The binder, an antibody Fv, covers a surface of an L,D-transpeptidase-like protein from Propionibacteriales that consists mostly of loops, with a short helical segment and a little strand. However plausible they seem, the structures and binding effects described here are computed, not measured.

Target sequence: MASTAKRCDVRPVPAGTGGGRRIVISQGQNWVWLIDARGKVVRQAGIIDNPRYLKPGTYRSGAKCGRAAKIRKNTDGASLYLNNFVRFAPCGIGFHQIPTYKRGGAQIHADWLLGTNAKASHGCIRVSKAMSSYIWSFTTTGTRVVVIR

Starting design: VH: DVQLQESGPSLVKPSQTLSLTCSVTGDSITGHVISWIRKFPGNRLEYMGFVSSNGRIFYNPSLKSRISITRDTSKNQYYLDLNSVTTEDTATYYCANALEGYWGQGTLVTVSA VL: DIVLTQSPATLSVTPGNSVSLSCRASQSVKSFLHWYQQKSHESPRLLIKYASHRDSGIPSRFSGSGSGTDFTLSINSVETEDFGMYFCQQMYKLPPTFGGGTKLEIK

The two are predicted to dock like this:
Amino acid sequence: MASTAKRCDVRPVPAGTGGGRRIVISQGQNWVWLIDARGKVVRQAGIIDNPRYLKPGTYRSGAKCGRAAKIRKNTDGASLYLNNFVRFAPCGIGFHQIPTYKRGGAQIHADWLLGTNAKASHGCIRVSKAMSSYIWSFTTTGTRVVVIR
Amino acid sequence: DVQLQESGPSLVKPSQTLSLTCSVTGDSITGHVISWIRKFPGNRLEYMGFVSSNGRIFYNPSLKSRISITRDTSKNQYYLDLNSVTTEDTATYYCANALEGYWGQGTLVTVSA
Amino acid sequence: DIVLTQSPATLSVTPGNSVSLSCRASQSVKSFLHWYQQKSHESPRLLIKYASHRDSGIPSRFSGSGSGTDFTLSINSVETEDFGMYFCQQMYKLPPTFGGGTKLEIK
């Protein structure tokens, strides 16, 4: 039931995250907001993160440590693709779609786990395929990413 | 590895609340989604709901007015309450980390006068 | 809810022979389809996750295939310990649902 479920999943932007165009991540809510220059939330959704590897703070998307800002078909170097990777924290931390197996192409878990913080294995931010495309289009060099608890 | 164990009464009277505990031990998944699943006589399985360690909850709509799933993260325990039970709630109840495929042993709960 | 229909309901086999078990979904579950084994008086045991990926420690005689709505669990050269119930489960949409099961029994 898309319309009913959608209303339950709309959350206000947390206080104290600044103003204007930015991405906000709440680690406590396992949630992300994309906010335009007028302060309007243009997208929001559940995420999976790992607070052990990413500390609260203000980060800026872009290349880090000599590594590319964006990678369409990133990999863990083994069996997984990390598609639509968008880097925002040193050196390897960024947003990406839920990883997919290189063999067969299946996501390693279903979308409904986003928001639960299950199966986090490192510091990157897992998002749905759709949200990963929105973040890719939303970010430019220097886009603020505000991480709070 | 991770182990799950259900505990609670094996007999509950109709109209009462069925209350079960899932104790999770062993290391060390940094996050959990603990599911409650029951198996009726006749081998039908029903997914009842889940709670994650960060507090997100889902209840199967078929049970939504009767079910409550809660947790105590300091004890690493997860709780199922099912209100207003009838004999049709007689089943073996499992807790599971369904993402990793770990299930508890199950506990048979009989609802009988 | 997504309905999973397993067939056959019962499958009798002589040890050493191979079998295939079917699970059909009422709508696409993509590859979010898992297979469980449950022997008498035991908890379900995950065999195959995400349609085709064997869980750790599962013998290679078990394999899974399919996507979308039609899925198959294959057991090559059935062993005596394989007899029991087999369930498919979808975890693509909430609520997750299970098939009615296939009983694998000795012929």

Numbering is sequential along each chain. Binder residues are labelled heavy-chain or light-chain, and all others belong to the target. The starting design serves as the first lead.

## Trial 1

Heavy-chain p.Arg56Gln replaces a residue that hydrogen-bonds to the Leu114 backbone and rests on Thr116, while light-chain p.Leu94Thr shortens one lying against Trp112. Predicted affinity stands far below that of the current lead. No reliable complex emerges, so either loss could be responsible.

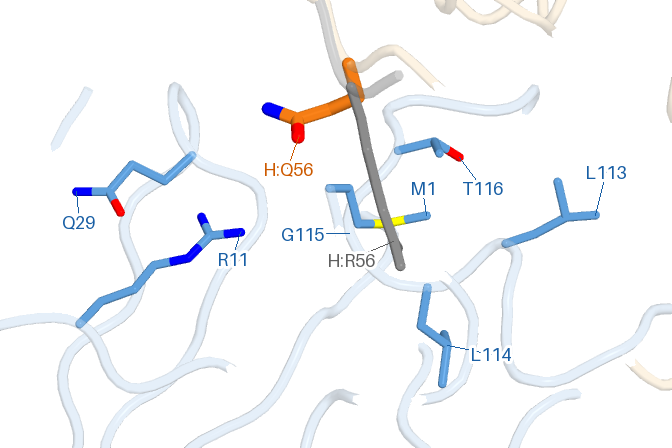
Heavy-chain p.Arg56Gln near target Leu114 and Thr116, with the old side chain gray, the new one orange and target residues blue. Each close-up shows one of several predicted models, with close polar atoms joined by dashes; some don't hold up in repeat predictions, and the text doesn't count them.

## Trial 2

Heavy-chain p.Asn54Arg accompanies heavy-chain p.Arg56Trp. Heavy-chain Asn54 hydrogen-bonds to Asn30 and the Gly115 backbone and contacts Thr116 and Asn117, adjoining the contacts of heavy-chain Arg56. The predicted effect is much weaker binding. The Fv cannot be placed confidently, perhaps because two bulky replacements disrupt closely fitted hydrogen bonds.

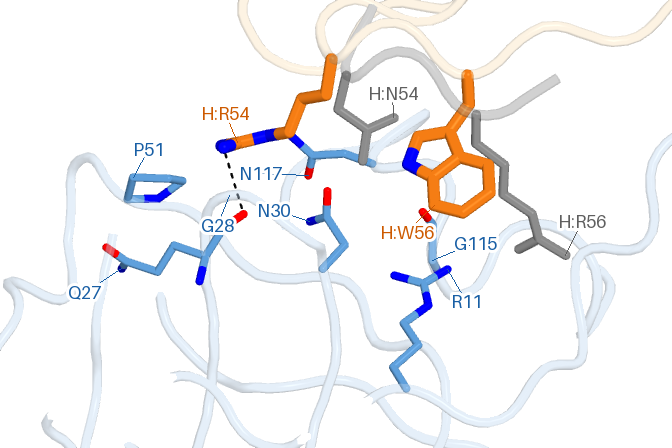
Heavy-chain p.Asn54Arg and p.Arg56Trp near target Asn30, Gly115 and Asn117.

## Trial 3

Heavy-chain p.Ser52Tyr enlarges a residue touching Thr116. Light-chain p.Tyr50Leu removes a ring that contacts Ile108 and His109 and hydrogen-bonds to the Ile108 backbone, and light-chain p.Tyr92Val alters one grazing Ala110 and Trp112. Engineered into the current lead, these mutations greatly loosen predicted binding. The pose is unresolved, and crowding at Thr116 is one possible cause.

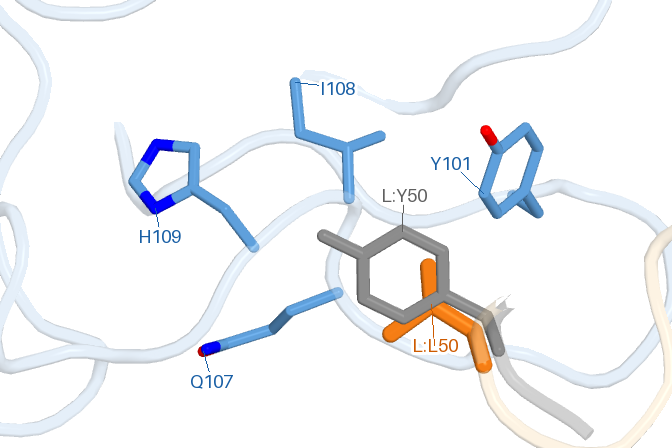
Light-chain p.Tyr50Leu near target Tyr101, Ile108 and His109.

## Trial 4

Light-chain p.Ser52Leu changes a residue without steady contacts, and light-chain p.Met91Ser shortens one that lies against Trp112 and hydrogen-bonds to it through the backbone. In a word, the prediction is better, and both mutations are carried forward.

Light-chain Ser91 keeps the hydrogen bond but gives up the packing. Light-chain Leu52, through its backbone, and light-chain His53 now hydrogen-bond to Arg103, while light-chain Tyr50 reaches Tyr101. The gain may reflect closer seating of CDR-L2, though neither mutation is isolated.

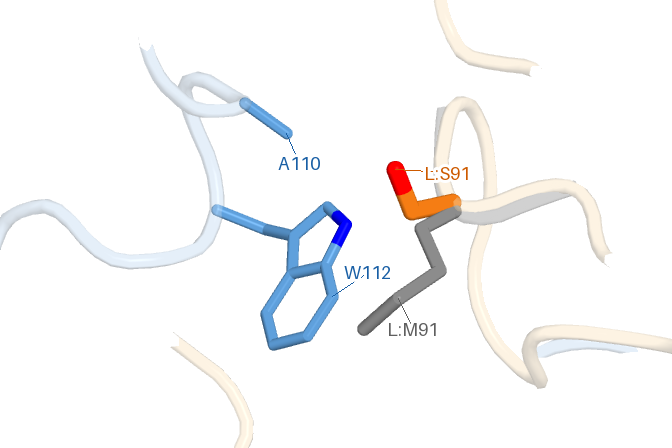
Light-chain p.Met91Ser beside target Ala110 and Trp112.

## Trial 5

Heavy-chain p.Ser52His, light-chain p.Ser31Trp and light-chain p.Tyr92Ile alter residues that respectively contact Thr116, skim Ala106 and skim Trp112. Against a variant with these mutations, the current lead is expected to remain by far the better binder. No credible pose results. As in trial 3, a ring at heavy-chain position 52 may not fit.

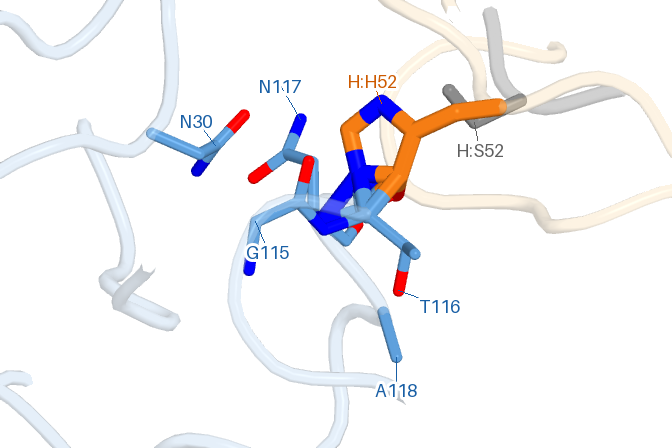
Heavy-chain p.Ser52His near target Thr116 and Asn117.

## Trial 6

Heavy-chain p.Asn54Leu removes the amide bonded to Asn30 and Gly115, and light-chain p.Ser91Tyr enlarges the residue whose backbone binds Trp112. Computed affinity falls far below the current lead's. The complex is too uncertain to inspect, but leucine cannot supply the amide's hydrogen bonds, and tyrosine may crowd Trp112.

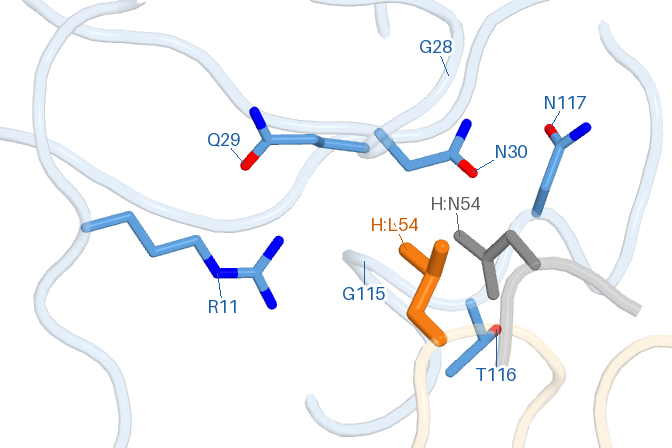
Heavy-chain p.Asn54Leu near target Asn30, Gly115 and Asn117.

## Trial 7

Heavy-chain p.Gly31Ile adds bulk where contact with Asn117 and Lys119 is faint, while heavy-chain p.Asn54Gly deletes the side chain bridging Asn30 and Gly115. Binding is predicted to become much weaker. Again no dependable pose forms. Since glycine cannot crowd anything, the recurring problem at heavy-chain position 54 may be loss of the amide itself.

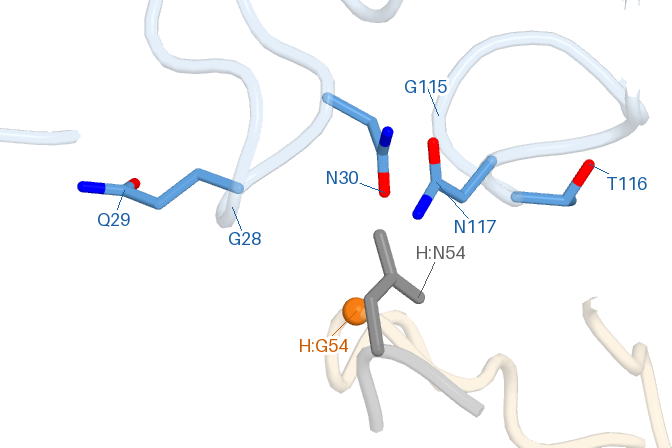
Heavy-chain p.Asn54Gly near target Asn30, Gly115 and Thr116.

## Trial 8

Heavy-chain p.Thr30Tyr extends a residue that only brushes Asn117, Lys119 and Ala120, and light-chain p.Val29Ile changes one with no stable target contact. Introduced together, they tighten modelled binding and are retained in the new lead.

Heavy-chain Tyr30 hydrogen-bonds to Asn50 and lies against both it and Lys119. Light-chain Ile29 remains out of contact, so the longer reach of the polar aromatic side chain is the likelier explanation.

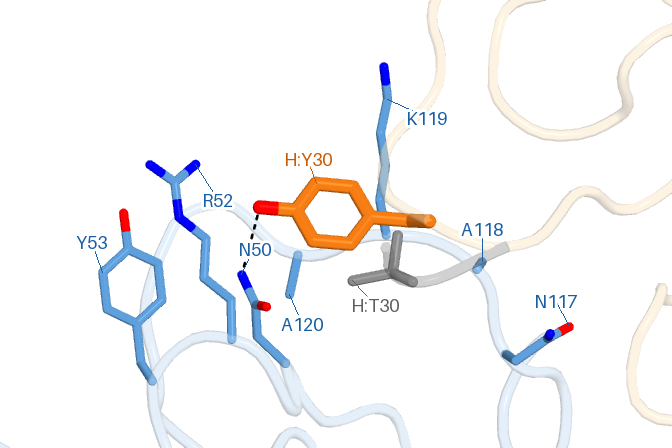
Heavy-chain p.Thr30Tyr near target Asn50, Asn117 and Lys119.

## Trial 9

Heavy-chain p.Tyr30Thr withdraws the ring from Asn50 and Lys119. Heavy-chain p.Gly31Ser and light-chain p.Leu52Thr replace residues whose backbones hydrogen-bond to Asn117 and Arg103, respectively. The computed verdict is worse.

Heavy-chain Ser31 still bonds to the Asn117 backbone, but neither threonine holds a steady contact. Packing is also lost between heavy-chain Ile29 and target Arg52, and between light-chain His53 and Arg103. Both edges of the interface appear to loosen.

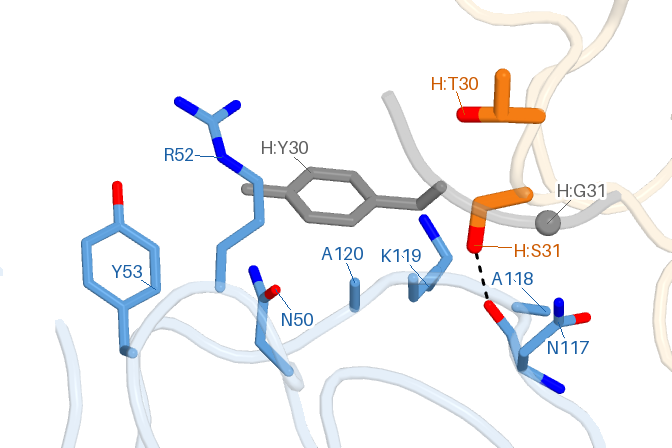
Heavy-chain p.Tyr30Thr and p.Gly31Ser near target Asn50, Asn117 and Lys119.

## Trial 10

Heavy-chain p.Phe50Met removes a ring from Trp112, heavy-chain p.Asn54His replaces the residue bonded to Asn30, Gly115 and Asn117, and light-chain p.Ser31Val alters a marginal contact with Ala106. The current lead is predicted to remain much the stronger binder. The variant has no trustworthy pose. Histidine, although polar, may not reproduce asparagine's geometry, and the lost aromatic packing could contribute.

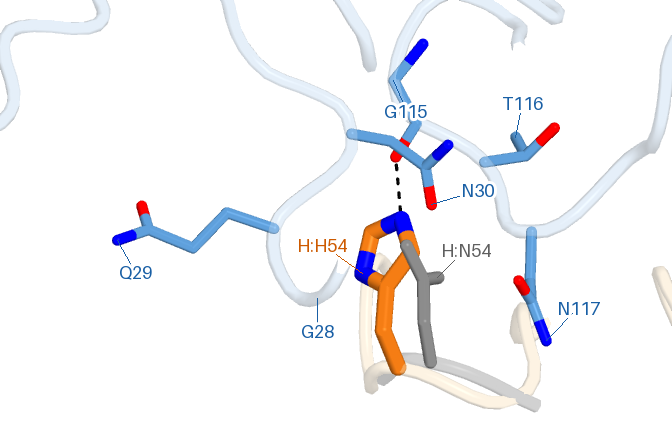
Heavy-chain p.Asn54His near target Asn30, Gly115 and Asn117.

## Trial 11

Heavy-chain p.His32Ser changes a residue grazing Asn117, and heavy-chain p.Leu99Ile reshapes one against His109, Leu113 and Ala118. Light-chain p.Tyr50Ala removes the ring touching Tyr101, Ile108 and His109. Predicted affinity stands far above the current lead's, and all three are carried forward.

Heavy-chain Ser32 still grazes Asn117, heavy-chain Ile99 keeps Leu113 and Ala118, and light-chain Ala50 keeps only Tyr101. Light-chain Phe32 gains His109, suggesting that less bulk lets it settle there. However, the heavy-chain Glu100 salt bridge to Lys119 disappears, as does packing of heavy-chain Tyr30 on Lys119 and heavy-chain Ile29 on target Arg52. Contacts alone do not explain so large a gain.

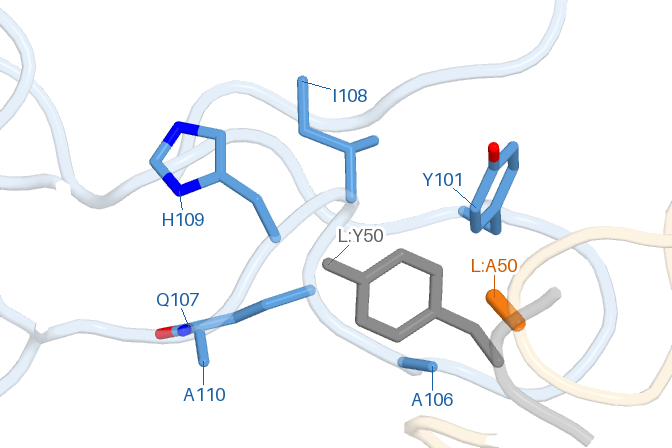
Light-chain p.Tyr50Ala near target Tyr101, Ile108 and His109.

## Trial 12

Heavy-chain p.Ser52Ala trims a residue that touches Thr116 and hydrogen-bonds to the Asn117 backbone, while light-chain p.Tyr92Asn replaces one at the fringe of Ala110 and Trp112. Binding is expected to be neither stronger nor weaker, and the lead is unchanged.

Heavy-chain Ala52 keeps the Thr116 contact without the hydrogen bond, and light-chain Asn92 stays peripheral. Small size seems more important than the hydroxyl at heavy-chain position 52.

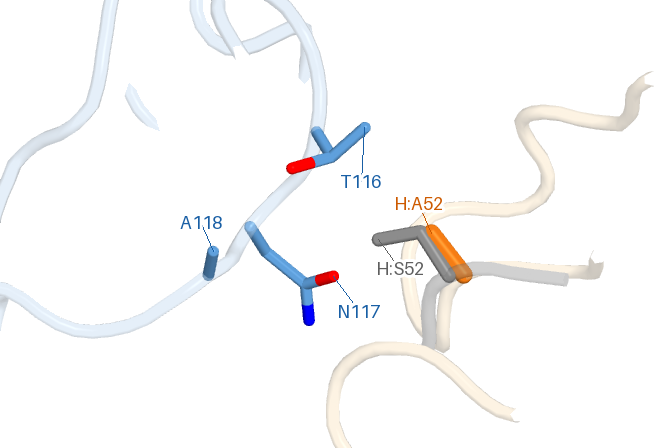
Heavy-chain p.Ser52Ala beside target Thr116 and Asn117.

## Trial 13

Heavy-chain p.Val33Thr makes a contact with Ala118 more polar, light-chain p.Tyr92Pro alters the residue skimming Ala110 and Trp112, and light-chain p.Leu94Phe enlarges one against Trp112. Built into the current lead, they sharply loosen predicted binding.

All three positions keep their partners, and new packing appears on Arg103, Trp112 and Leu113. Yet heavy-chain Ser53 loses its hydrogen bond to Asn117, and heavy-chain Asn54 no longer packs against Thr116 or Asn117. Displacement of CDR-H2 may outweigh the additions.

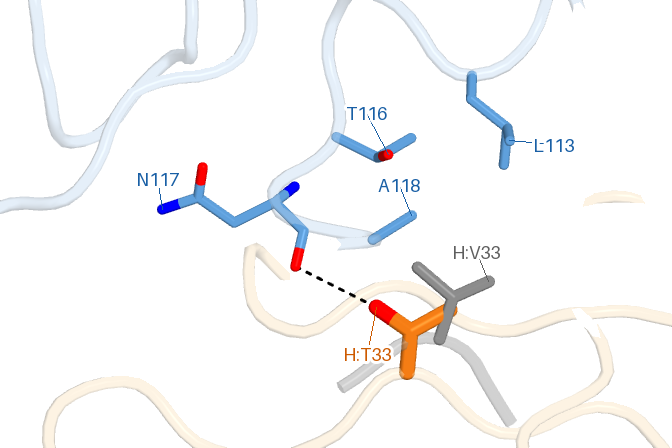
Heavy-chain p.Val33Thr near target Leu113 and Ala118.

## Trial 14

Heavy-chain p.Gly31Arg lengthens a residue now without steady contacts, and light-chain p.Ser31Thr enlarges one just reaching Ala106. Put briefly, the prediction is worse.

Heavy-chain Arg31 meets Lys119, light-chain Thr31 rests on Ala106, and heavy-chain Tyr30 and Arg56 gain contacts with Asn117 and Thr116, respectively. These additions do not explain the decline, but repulsion between the new arginine and Lys119 might.

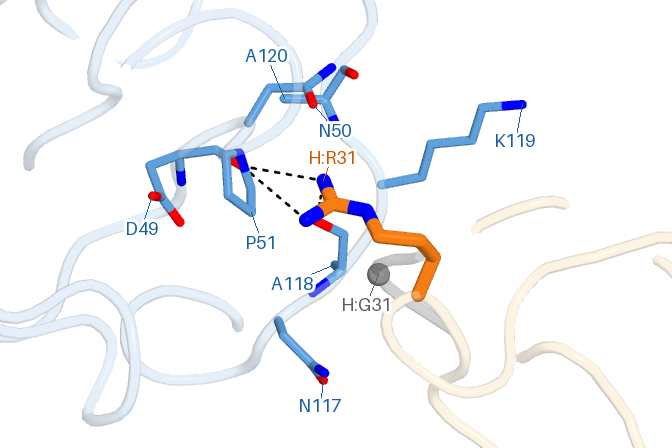
Heavy-chain p.Gly31Arg near target Asn117 and Lys119.

## Trial 15

Light-chain p.Ala50Tyr restores the ring at a position touching Tyr101. Light-chain p.His53Tyr replaces a residue that contacts Tyr101 and Arg103 and hydrogen-bonds to the latter's backbone. The current lead is expected to outperform this variant by a wide margin.

Light-chain Tyr53 retains those contacts, and light-chain Tyr50 recovers its original ones with Ile108 and His109. Despite added packing on Trp112 and Thr116, light-chain Phe32 loses His109. This mirrors trial 11 and suggests that the two rings compete, although the second mutation may contribute.

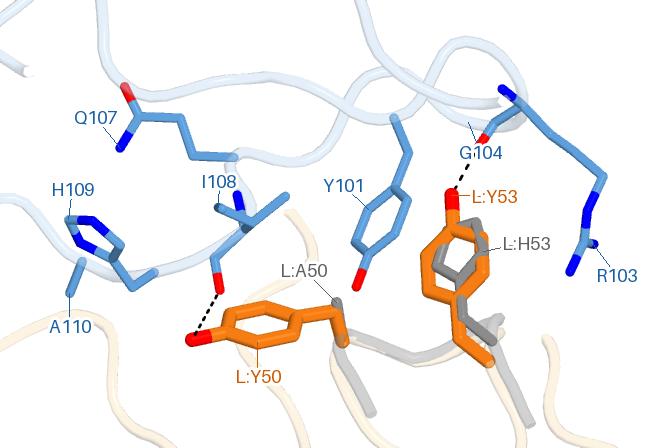
Light-chain p.Ala50Tyr and p.His53Tyr near target Tyr101, Arg103, Ile108 and His109.

## Trial 16

Light-chain p.Ser31Met extends the residue bordering Ala106, and light-chain p.Leu94Phe again enlarges the one against Trp112. Modelled affinity stands below the current lead's.

Light-chain Met31 contacts Ala106, light-chain Phe94 touches Thr4 and Trp112, and light-chain Pro96 gains Trp112. As in trial 13, heavy-chain Asn54 loses Thr116, so the larger ring may shift the Fv at the expense of CDR-H2.

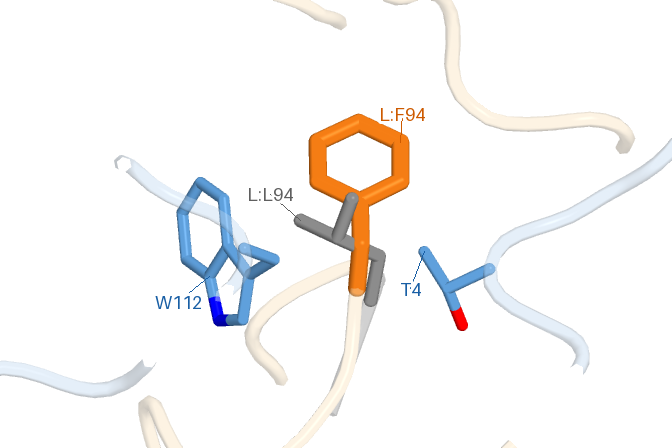
Light-chain p.Leu94Phe beside target Thr4 and Trp112.

## What the target favors

The best design comes from trial 11 and is predicted to bind far better than the start, with a confidently modelled interface. It carries heavy-chain p.Thr30Tyr, p.His32Ser and p.Leu99Ile, and light-chain p.Val29Ile, p.Tyr50Ala, p.Ser52Leu and p.Met91Ser.

Final design: VH: DVQLQESGPSLVKPSQTLSLTCSVTGDSIYGSVISWIRKFPGNRLEYMGFVSSNGRIFYNPSLKSRISITRDTSKNQYYLDLNSVTTEDTATYYCANAIEGYWGQGTLVTVSA VL: DIVLTQSPATLSVTPGNSVSLSCRASQSIKSFLHWYQQKSHESPRLLIKAALHRDSGIPSRFSGSGSGTDFTLSINSVETEDFGMYFCQQSYKLPPTFGGGTKLEIK

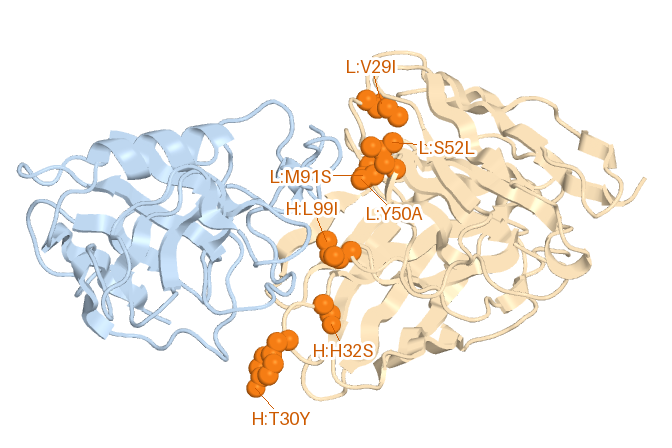
The final complex, with the target pale blue, the binder pale orange and side chains that differ from the start as orange spheres.

Because mutations always came in groups, individual preferences remain inferences. Around Asn30 and Gly115 to Asn117, the predictions favor a compact polar CDR-H2, with heavy-chain Asn54, Ser53 and a small residue at position 52. They favor nonpolar partners for Trp112 (heavy-chain Phe50 and light-chain Leu94) and for Leu113 and Ala118 (heavy-chain Ile99 and Val33), with light-chain Ser91 bonding to Trp112 through its backbone. Light-chain Ala50 appears to leave room for light-chain Phe32 at His109, while light-chain Leu52 and His53 hold Arg103. Tyrosine is preferred to threonine at heavy-chain position 30.

The predictions argue against replacing heavy-chain Asn54 or Arg56, against rings at heavy-chain position 52 or light-chain positions 50, 91 and 94, and against positive charge beside Lys119. Here they reward close fit more consistently than additional contacts.